Researcher: The surface this nanobody covers is a patch of helix and neighbouring strands, where methionines and aromatic rings lie beside charged side chains. It belongs to a DUF6894 domain-containing protein from Mesorhizobium.

The target sequence is MPLYFFDFSDTGESYPDTVGTGLISFDAAKDEAVRALMEMAREMLPDGAYRELTFKVRDETGRQLVQVTIKFELQTN

The starting nanobody is EVQLLESGGGEVQPGGSLRLSCAASGFPISSYYMHWYRQAPGKQREWVSTIKIDGSTEYASSVKGRFTISRDNAKNTLYLQMSSLRAEDTAVYYCAKSYEVGGSSLGFLYWGQGTLVTVKP

Modeller: All structures and binding effects here come from computation rather than measurement. Residues are numbered sequentially along each chain, not by an antibody scheme.

Researcher: What does F108L do, in the binder's CDR3 loop?

Modeller: It is predicted to bind about as well as the start, which remains the running best. Phe108 rests against the target's Phe8, Tyr15, Met40 and Met44. Leucine may preserve enough hydrophobic character, but its placement is uncertain.

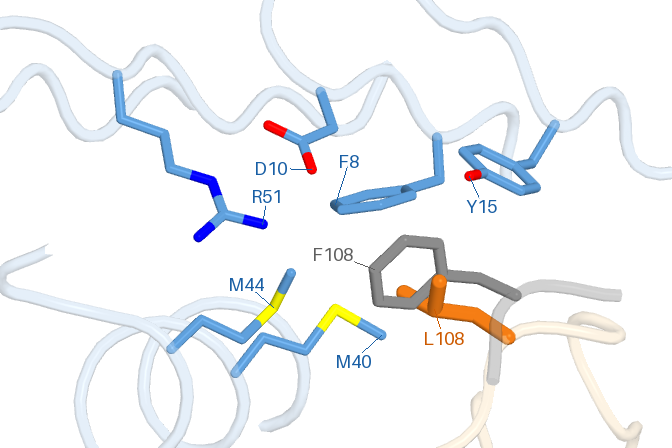
F108L is shown with the old side chain gray, the new one orange, and target residues including Phe8, Tyr15 and Met44 blue. In every panel, a dashed line is a polar contact in that particular model; the discussion ignores those that don't recur across predictions.

Researcher: And P28T in CDR1 together with I53T in CDR2?

Modeller: Predicted binding is essentially unchanged, so neither is kept. Neither position makes steady contact with the target, before or after.

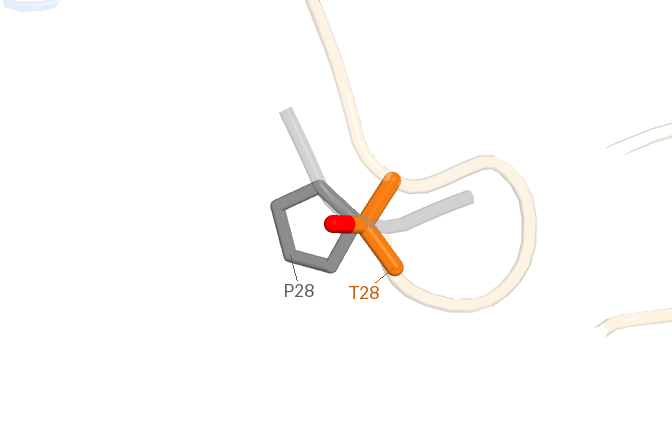
P28T has no target residue near enough to draw.

Researcher: What about Y99F in CDR3?

Modeller: This variant is predicted to bind worse. Tyr99 lies against the target's helical Met40, Glu43 and Met44, and hydrogen bonds to Glu43. Phenylalanine lacks the hydroxyl, so losing that bond is a plausible cause, though the variant has no reliable structure.

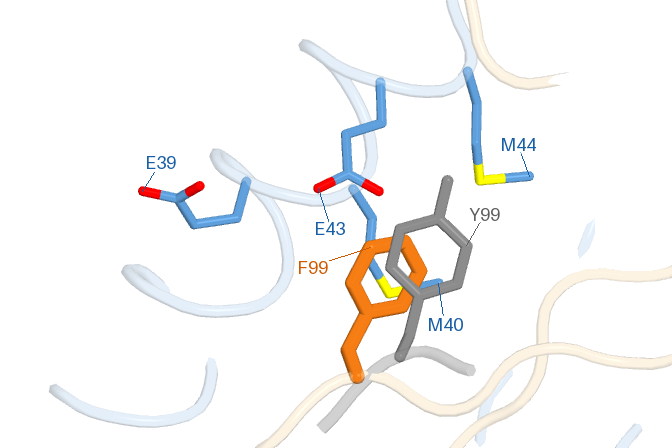
Y99F appears beside target Glu39, Met40, Glu43 and Met44.

Researcher: Back at position 108, how does F108R fare?

Modeller: Worse binding is predicted. Arginine cannot be placed confidently, but its charge probably suits the target's rings and methionines less well than phenylalanine does.

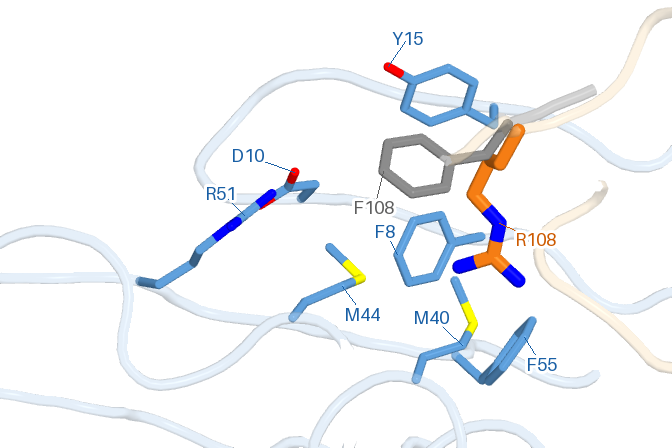
F108R is laid onto the earlier design's pose, near target Phe8, Tyr15, Met44 and Arg51.

Researcher: Next door, what comes of G107W?

Modeller: It is predicted to bind worse. Gly107 only grazes the target's Tyr15. A bulky tryptophan may be hard for the loop to accommodate, although its position is unresolved.

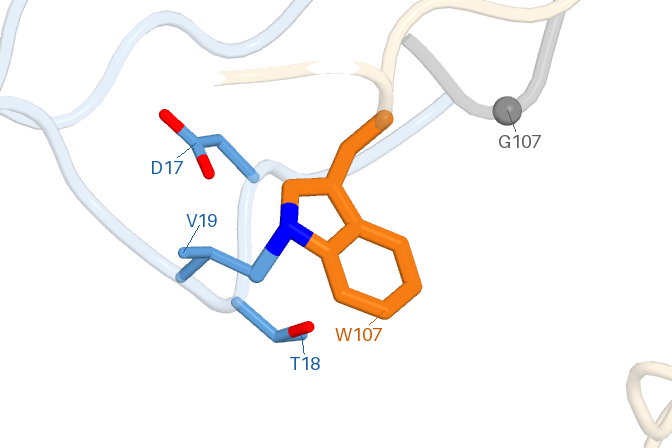
G107W is drawn with target Asp17, Thr18 and Val19.

Researcher: And Y99L?

Modeller: With leucine, the nanobody is predicted to bind worse, and its docking is uncertain. Leucine offers neither tyrosine's ring nor its hydrogen bond to target Glu43, suggesting that hydrophobicity alone is insufficient here.

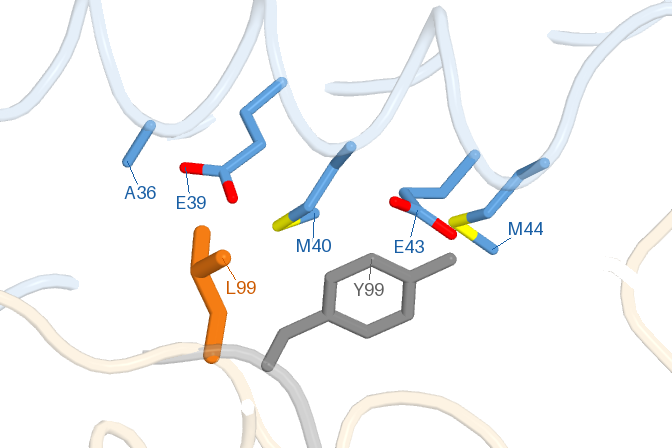
Y99L sits among target Ala36, Met40, Glu43 and Met44.

Researcher: What happens with Y32N in CDR1 plus F108Y?

Modeller: The pair is predicted to bind better and becomes the running best. Tyr32 leaned on and hydrogen bonded to target Glu39, whereas Asn32 has no steady contact. Tyr108 keeps the target's Phe8, Tyr15 and Met44, loses Met40, and adds a hydrogen bond to Arg51. The binder's Leu106 also gains contact with target Phe8. A hydroxyl seems suited to the polar rim of this hydrophobic patch, but this variant cannot separate the two replacements.

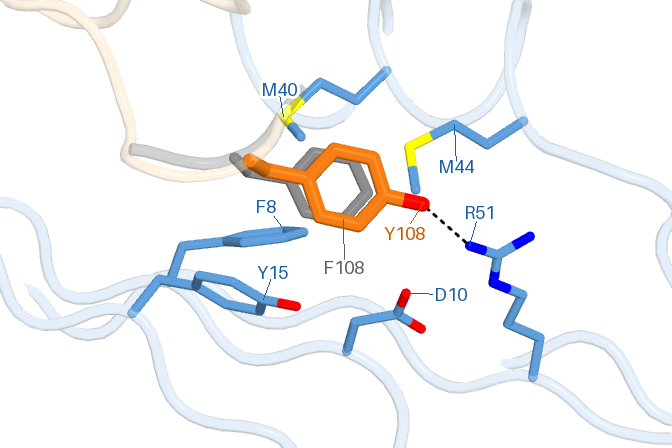
F108Y is shown with target Phe8, Tyr15, Met44 and Arg51.

Researcher: From there, what about F27M in CDR1 with Y108S?

Modeller: That combination is predicted to bind far worse, with no dependable structure. Phe27 only brushes target Glu43, while Tyr108 has broad ring contacts that serine is too small to reproduce. That makes Y108S the likelier cause, though neither is isolated.

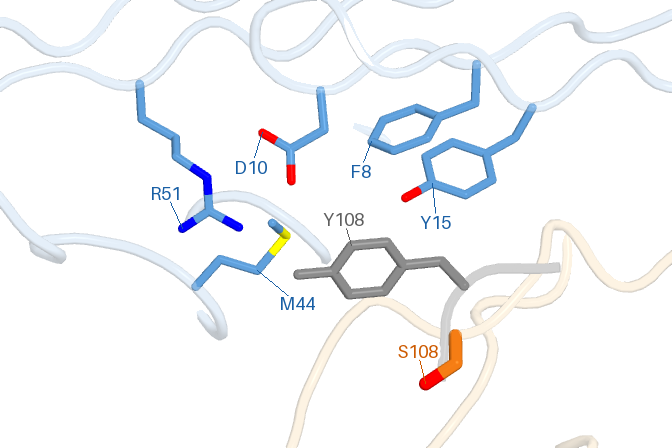
Y108S appears with target Phe8, Tyr15, Met44 and Arg51.

Researcher: And F27Y alone?

Modeller: It is predicted to bind better and is carried forward. Tyr27 touches target Glu43 as lightly as Phe27 did, so its own contacts don't explain the gain. Elsewhere, the binder's Asn32 now hydrogen bonds to target Glu39, and Tyr99 trades contact with target Met44 for Glu39. The effect may be indirect, through how the loops settle.

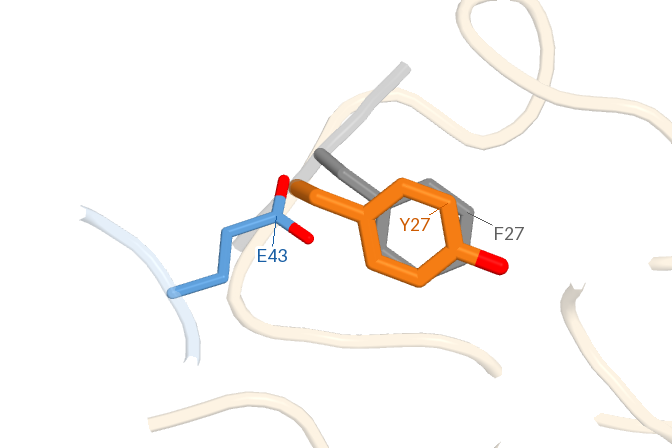
F27Y is drawn beside target Glu43.

Researcher: How do Y99L and G102V do together in CDR3?

Modeller: They are predicted to bind far worse than the running best. Tyr99 presses on target Glu39 and Met40 and bonds to Glu43, while the backbone of Gly102 hydrogen bonds to target Thr21 and Glu32. Branched valine might distort that backbone, but the new arrangement is unclear and the blame cannot be divided.

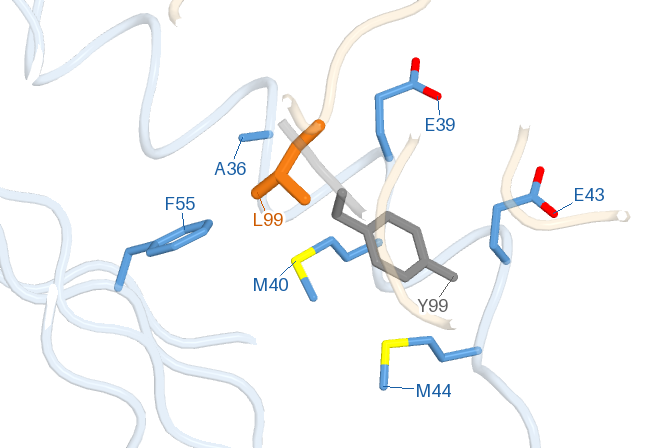
Y99L is shown near target Glu39, Met40, Glu43 and Phe55.

Researcher: What if Y108F restores the original ring?

Modeller: The reversal is predicted to bind worse. Phenylalanine keeps the contacts with target Phe8, Tyr15 and Met44 but loses the hydrogen bond to Arg51. This isolates the hydroxyl and supports its contribution, so Tyr108 stays.

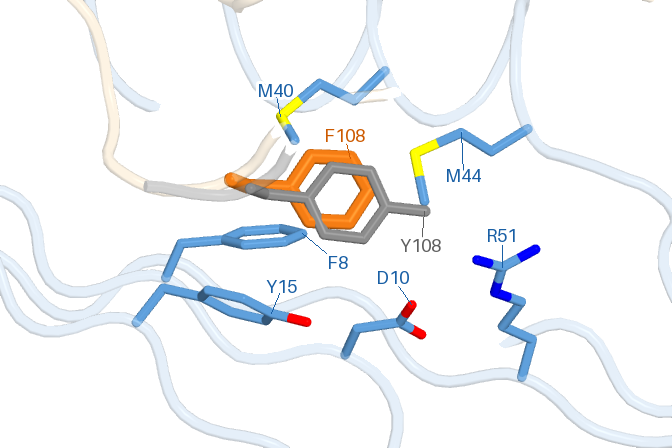
Y108F lies among target Phe8, Tyr15, Met44 and Arg51.

Researcher: And Y99L by itself on this running best?

Modeller: Far worse binding is predicted, without a trustworthy pose. Giving up the ring against target Glu39 and Met40, along with the bond to Glu43, is the likely cost. A large loss therefore doesn't require G102V.

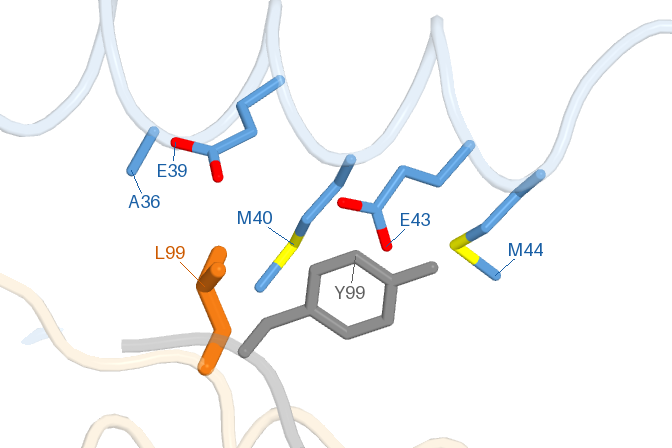
Y99L appears with target Glu39, Met40 and Glu43.

Researcher: What about I53Y in CDR2 with V101R in CDR3?

Modeller: This variant is predicted to bind far worse. Ile53 has no steady contact, but Val101 nestles between the target's strand residues Phe6 and Phe55 and helical Glu32 and Ala36. A long, charged arginine probably fits poorly in that largely nonpolar space. The structure is uncertain, and I53Y may contribute.

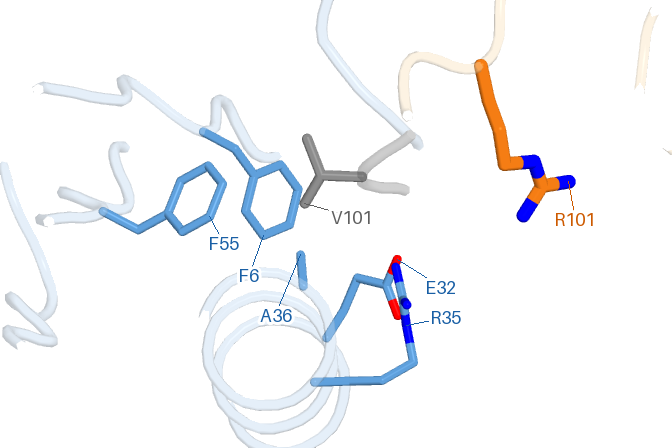
V101R is laid onto the earlier design's pose, among target Phe6, Glu32, Ala36 and Phe55.

Researcher: At the base of CDR3, what does K97N do?

Modeller: With asparagine there, the design is predicted to bind far worse. Lys97 forms a salt bridge with target Glu43. No reliable pose emerges, but a shorter, neutral side chain cannot supply that charge pairing, which probably explains the loss.

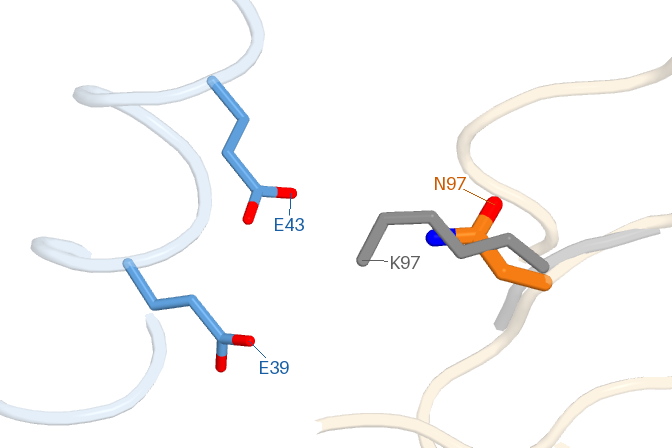
K97N is overlaid on the earlier design's pose beside target Glu39 and Glu43.

Researcher: How does Y99M compare?

Modeller: It is predicted to bind far worse, and cannot be placed with confidence. Flexible methionine replaces neither the flat ring against target Glu39 and Met40 nor the hydroxyl bonded to Glu43. Together with phenylalanine and leucine, it suggests that this site favors the whole tyrosine.

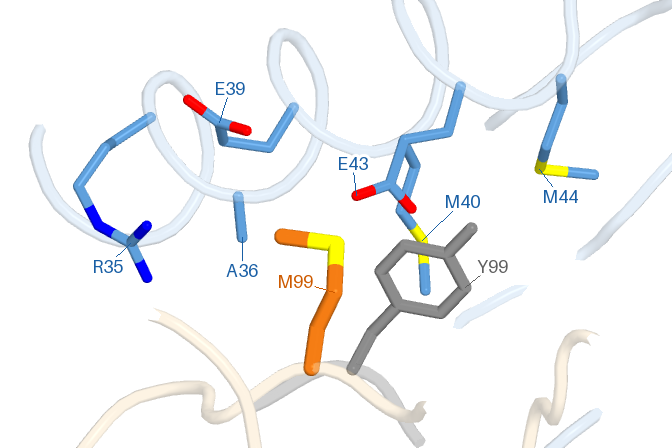
Y99M is drawn with target Glu39, Met40, Glu43 and Met44.

Researcher: And G107P?

Modeller: Proline is predicted to bind better, giving a new running best. It sits against target Tyr15, which glycine hardly reached. The binder's Lys97 adds a salt bridge to target Glu39, and Tyr108 now touches and hydrogen bonds to target Asp10, giving up its bond to Arg51. Val101 loses contact with target Glu32. Unlike tryptophan, proline adds only a compact surface, and it may also steady the loop by restricting the backbone.

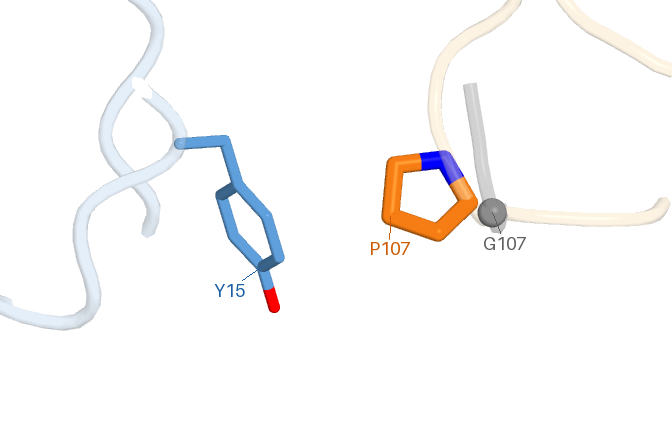
G107P is shown beside target Tyr15, with the old binder laid onto the new pose.

Researcher: What about the neighbouring replacement, L106I?

Modeller: It is predicted to bind worse. Both isomers contact target Phe8, Met40 and Phe55, so those contacts don't explain the difference. The binder's Tyr108 regains its bond to target Arg51 but no longer rests against Asp10, hinting that branching nearer the backbone shifts the loop.

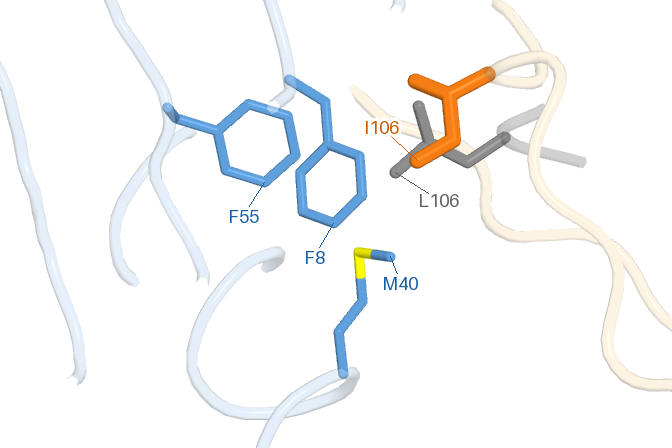
L106I appears with target Phe8, Met40 and Phe55.

Researcher: What does G102K do?

Modeller: The lysine variant is predicted to bind far worse, with its docking unresolved. Gly102 hydrogen bonds through its backbone to target Glu32. So close an approach may leave little room for a side chain, or need a bend that glycine adopts most easily.

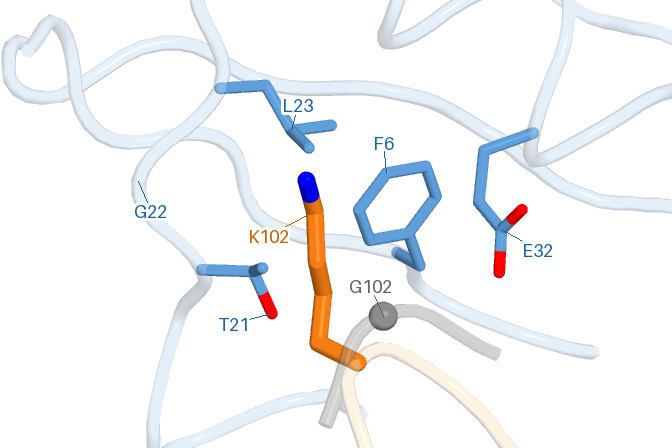
G102K is laid onto the earlier design's pose, near target Phe6, Thr21 and Glu32.

Researcher: And N32Y, restoring the starting residue in CDR1?

Modeller: It is predicted to bind far worse. Both residues hydrogen bond to target Glu39, and tyrosine even adds packing against it, so the contacts don't account for the loss. Still, this single replacement shows that the predictions prefer Asn32 in this background.

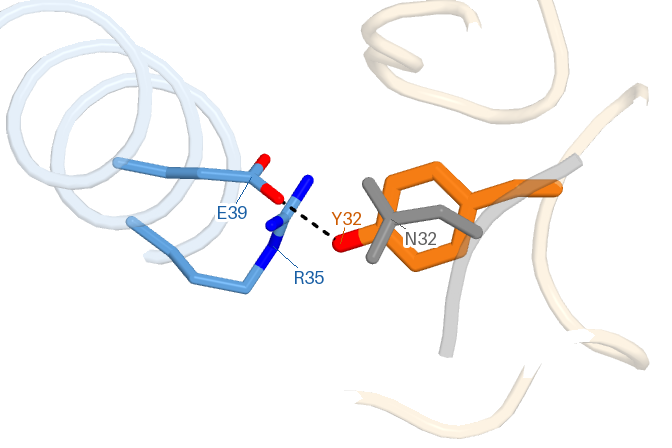
N32Y is drawn beside target Arg35 and Glu39.

Researcher: Which design is best overall?

Modeller: The one carrying F27Y, Y32N, G107P and F108Y. It is predicted to bind far better than the start, with moderate confidence in the modelled interface.

Its sequence is EVQLLESGGGEVQPGGSLRLSCAASGYPISSNYMHWYRQAPGKQREWVSTIKIDGSTEYASSVKGRFTISRDNAKNTLYLQMSSLRAEDTAVYYCAKSYEVGGSSLPYLYWGQGTLVTVKP

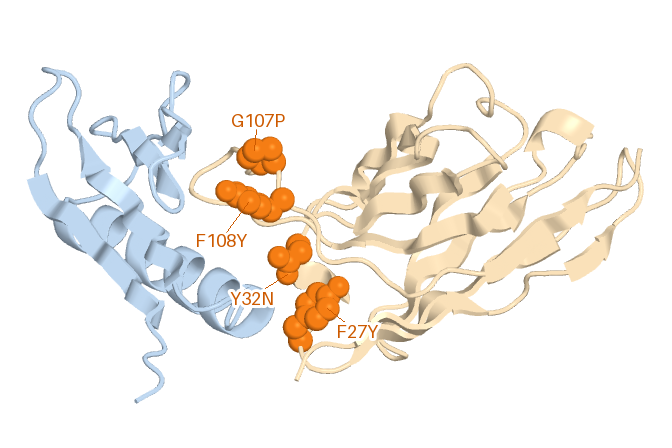
The whole final complex shows the target pale blue and the binder pale orange, with side chains that differ from the start as orange spheres.

Researcher: So what does this target want from a binder?

Modeller: The predictions favor an interface carried mainly by CDR3. Along the target's helix, they favor a positive Lys97 pairing with Glu39 and Glu43, and Tyr99 lying against Met40 while hydrogen bonding to Glu43. For the hydrophobic surface between helix and strands, they favor compact Val101 against target Phe6, Ala36 and Phe55, and Leu106 against Phe8, Met40 and Phe55. Pro107 and Tyr108 cover target Tyr15, with the tyrosine also reaching Phe8 and both methionines and hydrogen bonding to Asp10 and Tyr15. The backbones of the binder's Glu100, Gly102 and Gly103 bond to target Arg35, Glu32 and Thr21 respectively. In CDR1, Tyr27 and Asn32 are preferred, for reasons their own contacts leave unclear.

The predictions argue against removing the binder's charge at 97, replacing Tyr99, or introducing lysine at 102, isoleucine at 106, tryptophan at 107 or arginine at 108. Arginine at 101 and serine at 108 also look unfavorable, though each appears only alongside another replacement.